# A minibinder on a carbon-phosphorus lyase subunit

The surface covered in this case belongs to a subunit of the carbon-phosphorus lyase complex. It combines a helical face, where nonpolar side chains lie among charged ones, with several neighboring loops. A 63-residue minibinder meets it mainly through its second and third helices.

Target sequence: MALQAGFDQPIEQSQQAFRLILKALSEPGQTVTLPGGPAWGALNAASTAVLLTLADRETPLQLAAALKSEQVLTNIRFHTGAPLATHHAEIVLALFDAQLQAADLQALPHGSEISPELSASVVVQITALEGGPKRRLSGPGLEKPREISPQLPIALWDYLLERPQRFPLGLDIMLTCGERLLAIPRTTRVEEC

Starting binder: MKKLIEFLKDYNEKHPNKKVEVIIDVLEEVKGDESKEEVLADAAIAFLSHLGLGPKARSIINK

Backbone model:
């Protein structure tokens, strides 16, 4: 098991990454570049930065099978202390890749009307933030509609276009590619162009 | 939103936390922009839940 690095300047870079993640959530569809850092195993650098920034002992994780290597798990444990969730209801942060299936999203906690914050945050690492179908974003944080064209798994486009849970329930989605991140929170409407 | 910022500042004086500082800063930057406040409140409360403050923070916003 090879330990890899975390952030070179953990305090400063995790604060910087957190500010950028919050910016991406407040301006849906706007790409941010997270501080440069490692890419553990099959995780890209942005997904690794999200873990280094948001995960700790009280953040039960779910990982897609392709991301769940011994190398990734060793580095998560060492650098964050975050456990793997043993029950779907406790998942706080879930990380997927392009093989995401509809059942994966359905199984996640989507919150409740009293406690919508108990939903999972979802990271989906993808191969490109451009070159996919064009979609239009609207809603809070956007003065006017914004177009995006990431290359997403079909199941994720289906989820985003239909949003099966009524607000305030639902999942906040973060797309990662390389060192970049783009967020589509539950408040964002996604439409075909 | 003003009450959530006041709560977090009071918490941070008693229990300094650098991510709480970032949350306060970002919330103050967007104060007055109701659409950005709406989105950021959910994100901030998700982090605050990990500190055991989720229900309290949600209660403050729902007022």

Every structure and every verdict on binding here is computed, not measured. Each mutant is made from, and compared with, the best design so far, called the current lead.

## 1. Position 49

For S to Y at position 49, the predicted binding outlook is negative. In helix 3, the serine only grazes target E117. Tyrosine packs against that residue, but binder K19 loses its packing on target T53, so the added bulk may shift the fit elsewhere.

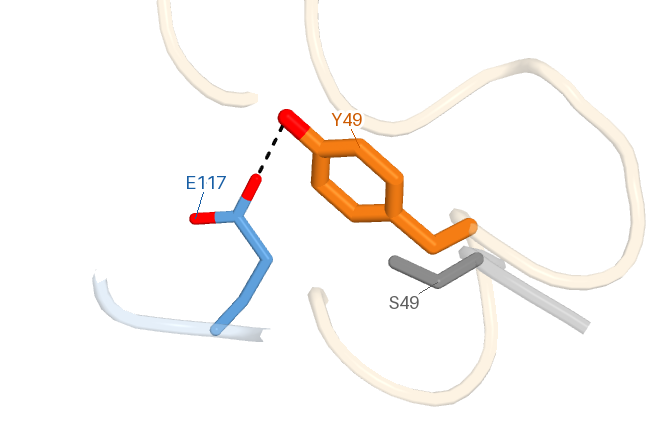
S to Y at position 49 beside target E117, with the old side chain gray, the new one orange and target residues blue. Throughout, dashed lines are the polar contacts of just the one model drawn; the discussion ignores those that don't recur across predictions.

## 2. Position 50

H to F at position 50 makes for a worse predicted binder. The histidine, in helix 3, lightly brushes target E58, and the mutant has no reliable pose. Phenylalanine cannot hydrogen-bond, which may suit this acidic loop poorly.

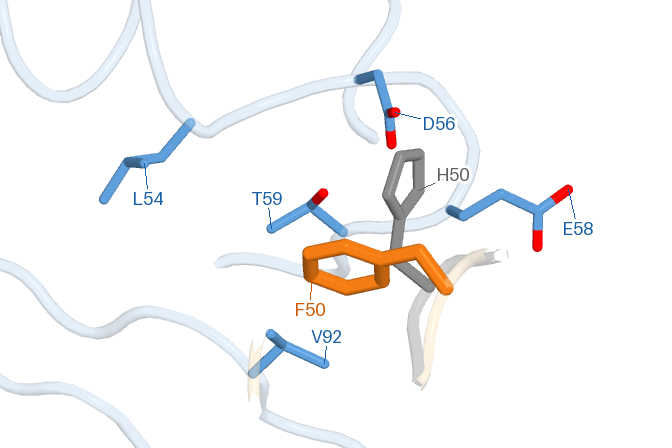
H to F at position 50, with target D56, E58 and T59.

## 3. Positions 35 and 40

With S to P at position 35 and L to R at position 40, the modelled interface is worse than the current lead's. In helix 3, the serine hydrogen-bonds to the backbone of target G141, and the leucine packs on target L22 and S26. The mutant cannot be placed with confidence. Either the lost hydroxyl or the new charge could be responsible.

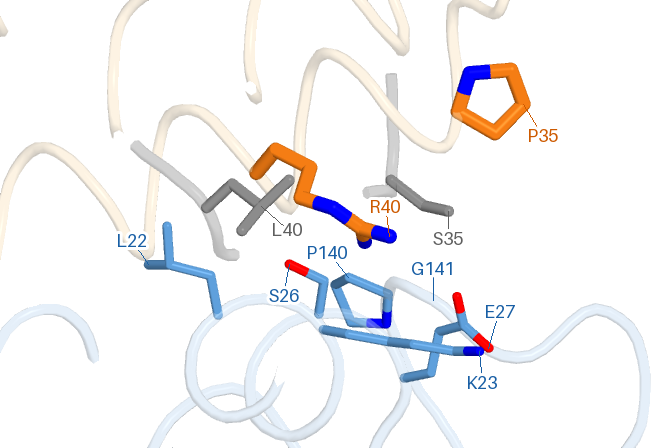
S to P at position 35 and L to R at position 40, with target L22, S26 and G141.

## 4. Position 35

The predicted outlook for S to L at position 35 is negative. Leucine gives up the hydrogen bond to target G141 and only skims that residue and P140. Packing also shifts elsewhere, with both gains and losses. A small polar side chain seems better matched to this loop's backbone.

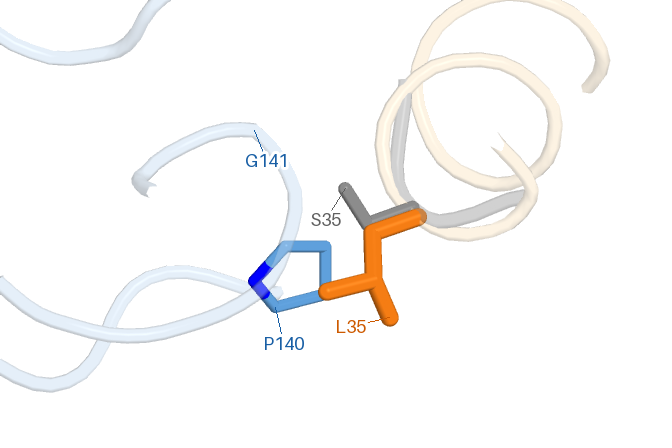
S to L at position 35, with target P140 and G141.

## 5. Position 22

V to T at position 22 leaves predicted binding about unchanged. In helix 2, valine packs on target Q15, F18 and R19. The similarly shaped threonine keeps the last two contacts and hydrogen-bonds to Q15, apparently an even trade.

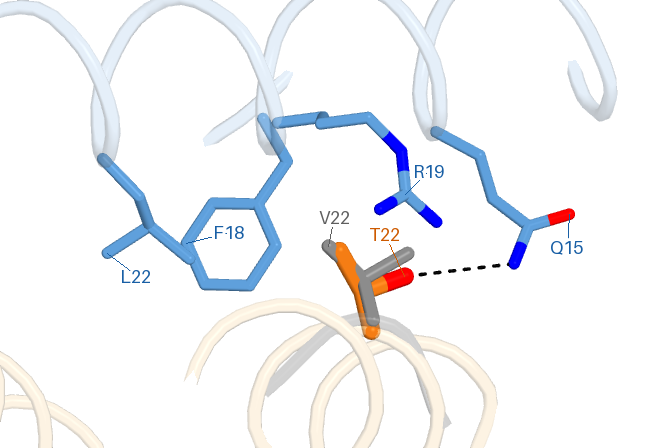
V to T at position 22, with target Q15, F18 and R19.

## 6. Position 29

With E to D at position 29, the modelled interface roughly equals the current lead's. Glutamate in helix 2 forms a salt bridge with target R19, which the shorter aspartate hardly reaches. The bridge appears to contribute little.

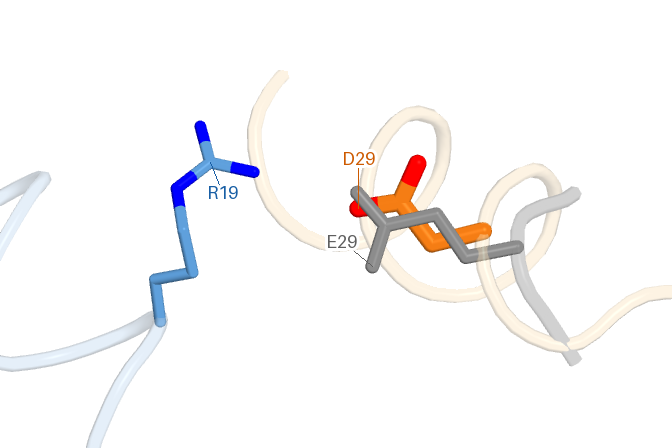
E to D at position 29, with target R19.

## 7. Positions 21 and 58

For E to Y at position 21 with R to H at position 58, the predicted outlook is negative. Position 21, in helix 2, goes from grazing target Q15 to having no lasting contact. In helix 4, histidine keeps the arginine's packing on target P116 but loses its salt bridge to E117. That loss is a plausible cause, though the mutations are not tested separately.

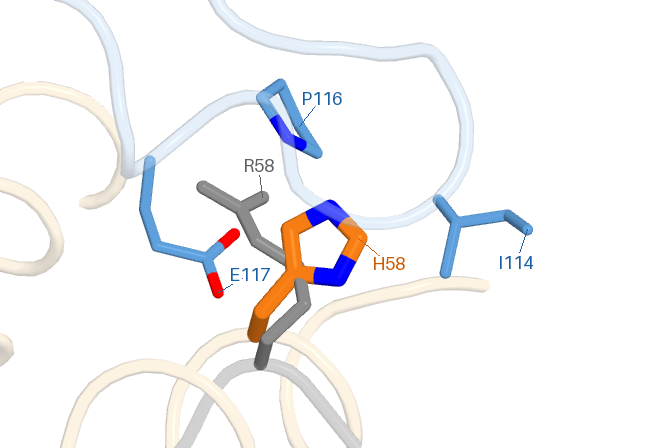
R to H at position 58, with target P116 and E117.

## 8. Position 46

A to K at position 46 makes for a far better predicted binder. The alanine in helix 3 scarcely meets target E117. Lysine packs on target E117 and S119, hydrogen-bonds to the backbones of S119 and A120 and to S119 and S121 themselves, and forms a salt bridge with D172.

Its long chain evidently delivers a positive charge to an oxygen-rich site, outweighing any repulsion from nearby target R186. Binder D42 also gains a salt bridge to R186, while approaching the like-charged target D172. This mutant becomes the current lead.

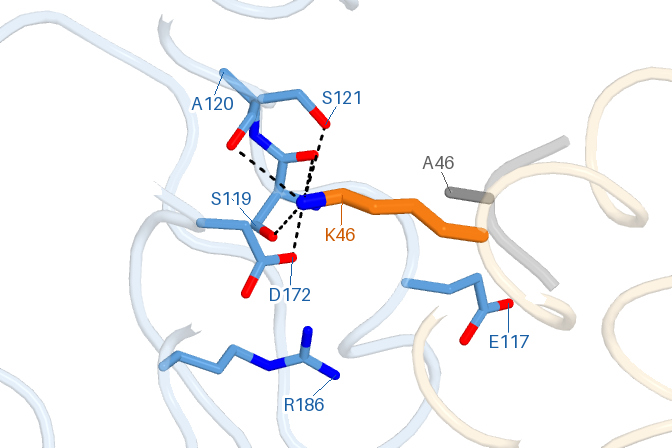
A to K at position 46, with target S119, A120, S121, D172 and R186.

## 9. Position 39

With V to A at position 39, the modelled interface is better than the current lead's. Both residues pack on target S26 and P140. Binder S35 gains a hydrogen bond to the backbone of target L142, and binder H50 gains one to target D56 while leaving V92. The smaller side chain may let helix 3 settle more favorably. The mutation is carried forward.

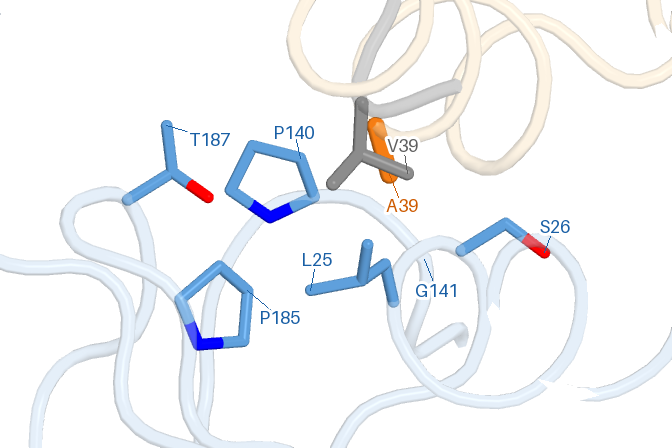
V to A at position 39, with target S26 and P140.

## 10. Positions 23 and 29

For I to V at position 23 with E to L at position 29, the predicted outlook is negative. Valine still packs on target F18, while leucine abandons the salt bridge to target R19. Since aspartate loses that bridge harmlessly, the cost may lie in a smaller residue at 23 or an exposed nonpolar one at 29.

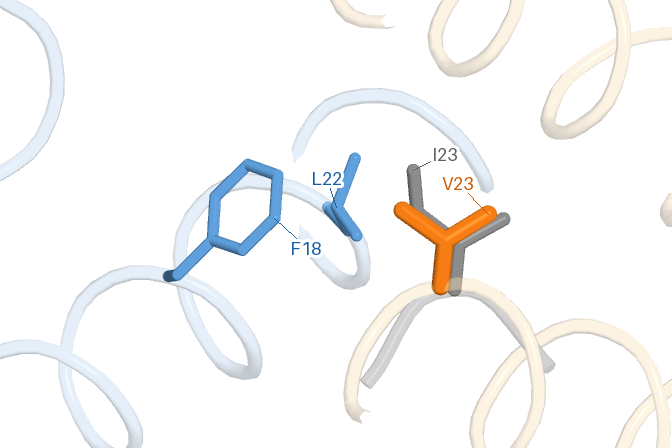
I to V at position 23, with target F18 and L22.

## 11. Position 19

K to T at position 19 yields an essentially unchanged predicted binder. In helix 2, threonine retains the lysine's packing on target F18 but not its hydrogen bond to the backbone of T53. That bond seems dispensable.

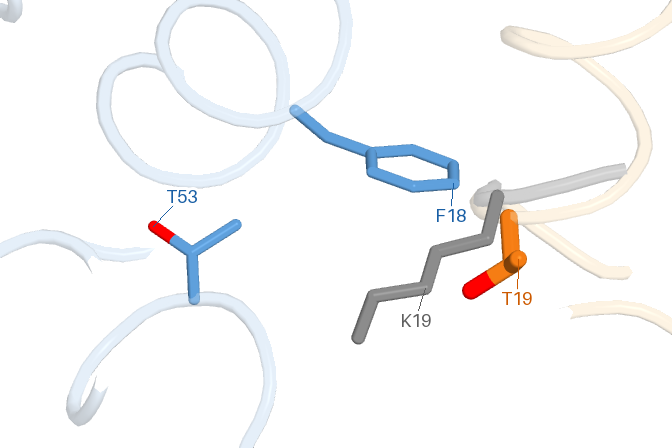
K to T at position 19, with target F18 and T53.

## 12. Positions 40 and 46

With L to E at position 40 and K to M at position 46, the modelled interface is far worse than the current lead's, and no dependable pose emerges. Methionine cannot reproduce the lysine's polar network around target S121 and D172, while glutamate puts a charge where leucine packs on target L22 and S26. Both may contribute.

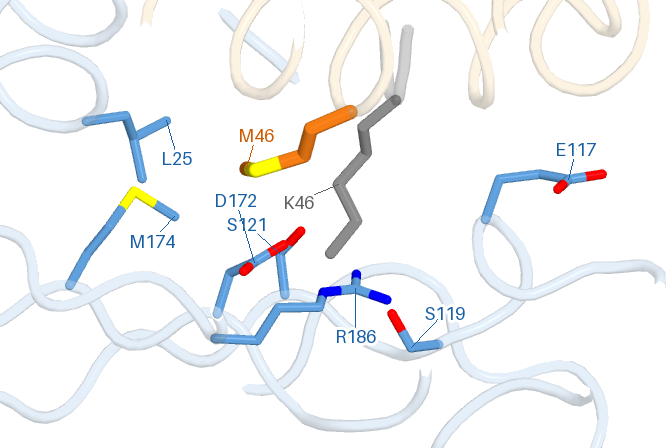
K to M at position 46, with target S119, S121 and D172.

## 13. Position 47

The predicted outlook for F to W at position 47 is neutral. In helix 3, phenylalanine packs on target F18, L22, L25 and L54, whereas tryptophan keeps only F18. The contacts do not explain why this costs so little.

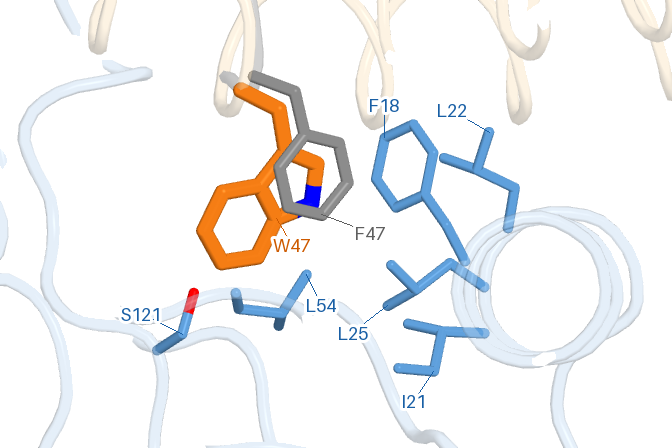
F to W at position 47, with target F18, L22, L25 and L54.

## 14. Positions 19 and 58

K to V at position 19 with R to N at position 58 makes for a worse predicted binder. Valine, like threonine, keeps target F18 and loses T53. Asparagine reduces the salt bridge with target E117 to a hydrogen bond and drops the bond to the I114 backbone. Binder D42 also loses target R186. Suspicion falls on position 58, without proof.

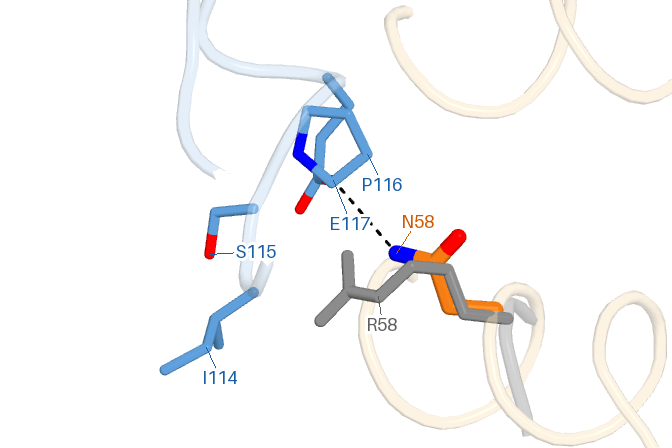
R to N at position 58, with target I114 and E117.

## 15. Position 29

With E to Q at position 29, the modelled interface about matches the current lead's. Glutamine holds no steady contact, again suggesting that the salt bridge to target R19 is optional. Binder H50 also lets go of target D56 and E58 without evident cost.

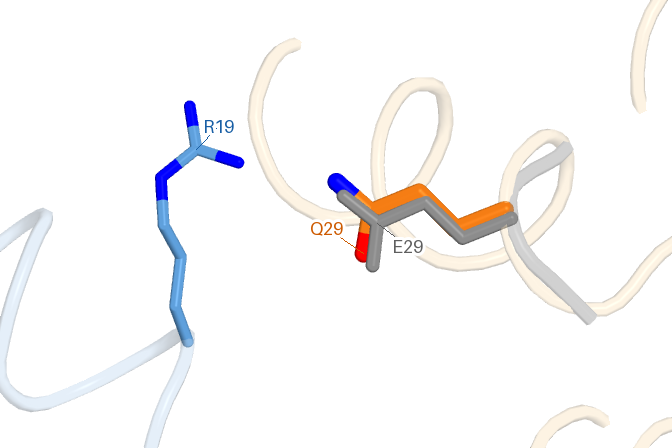
E to Q at position 29, with target R19.

## 16. Positions 22 and 46

For V to I at position 22 with K to Q at position 46, the predicted outlook is strongly negative. Isoleucine preserves the packing on target Q15, F18 and R19. Glutamine still hydrogen-bonds to target S119 and S121 but loses E117, A120 and the salt bridge to D172. The bridge from binder D42 to target R186 also disappears. Neutral hydrogen bonds probably cannot replace the lysine's charge.

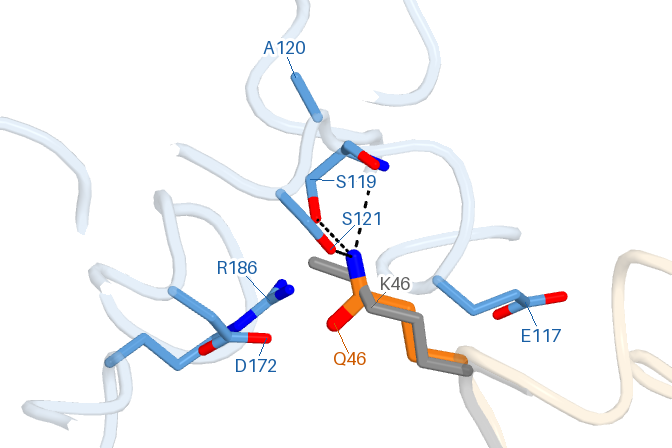
K to Q at position 46, with target S119, S121 and D172.

## 17. Positions 22 and 26

V to I at position 22 with V to M at position 26 makes for a better predicted binder. Isoleucine again keeps the same partners. In helix 2, V26 packs only on target R19, while the longer methionine also reaches L22 and K23. This wider packing may offset the lost salt bridge between binder K36 and target E27, though neither mutation is isolated. Both are kept, and isoleucine's presence here further implicates glutamine in mutant 16.

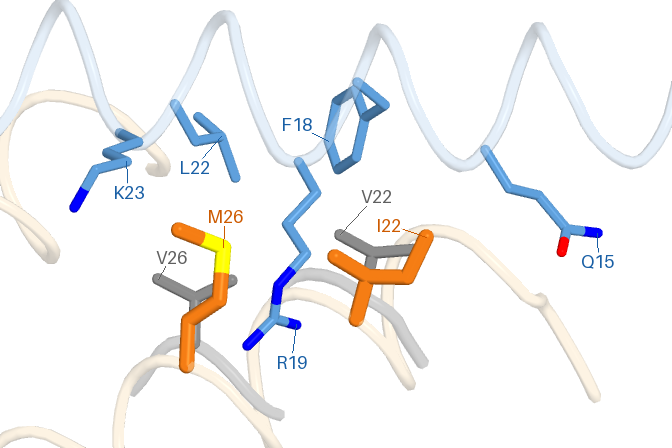
V to I at position 22 and V to M at position 26, with target F18, R19, L22 and K23.

## What the target asks of a binder

The best design is mutant 17, which carries I22, M26, A39 and K46. Its interface is modelled with confidence, and it is predicted to bind far better than the starting design.

Final binder: MKKLIEFLKDYNEKHPNKKVEIIIDMLEEVKGDESKEEALADAAIKFLSHLGLGPKARSIINK

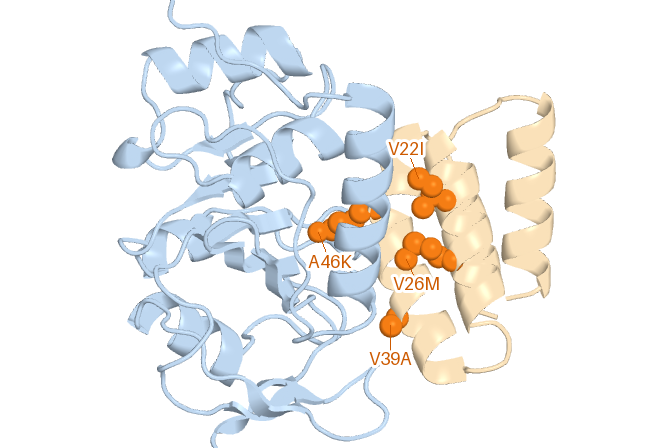
The final complex, with the target pale blue, the binder pale orange and the side chains that differ from the start as orange spheres.

Above all, the predictions favor lysine at binder position 46, reaching target D172 and the oxygens of S119 to S121. On the target's helical face, they favor nonpolar packing from binder positions 22, 23, 26 and 40, with an aromatic residue at 47 against target F18. Near target P140 and G141, they prefer small residues: alanine at 39 and a hydrogen-bonding serine at 35. They also support keeping binder H50 beside the acidic loop and R58 beside target E117.

Binder positions 19, 22 and 29 tolerate some polar substitutions. The predictions disfavor leucine at 35, tyrosine at 49 and phenylalanine at 50. On the evidence of double mutants alone, they also warn against adding a charge at 40 or removing one from 46 or 58.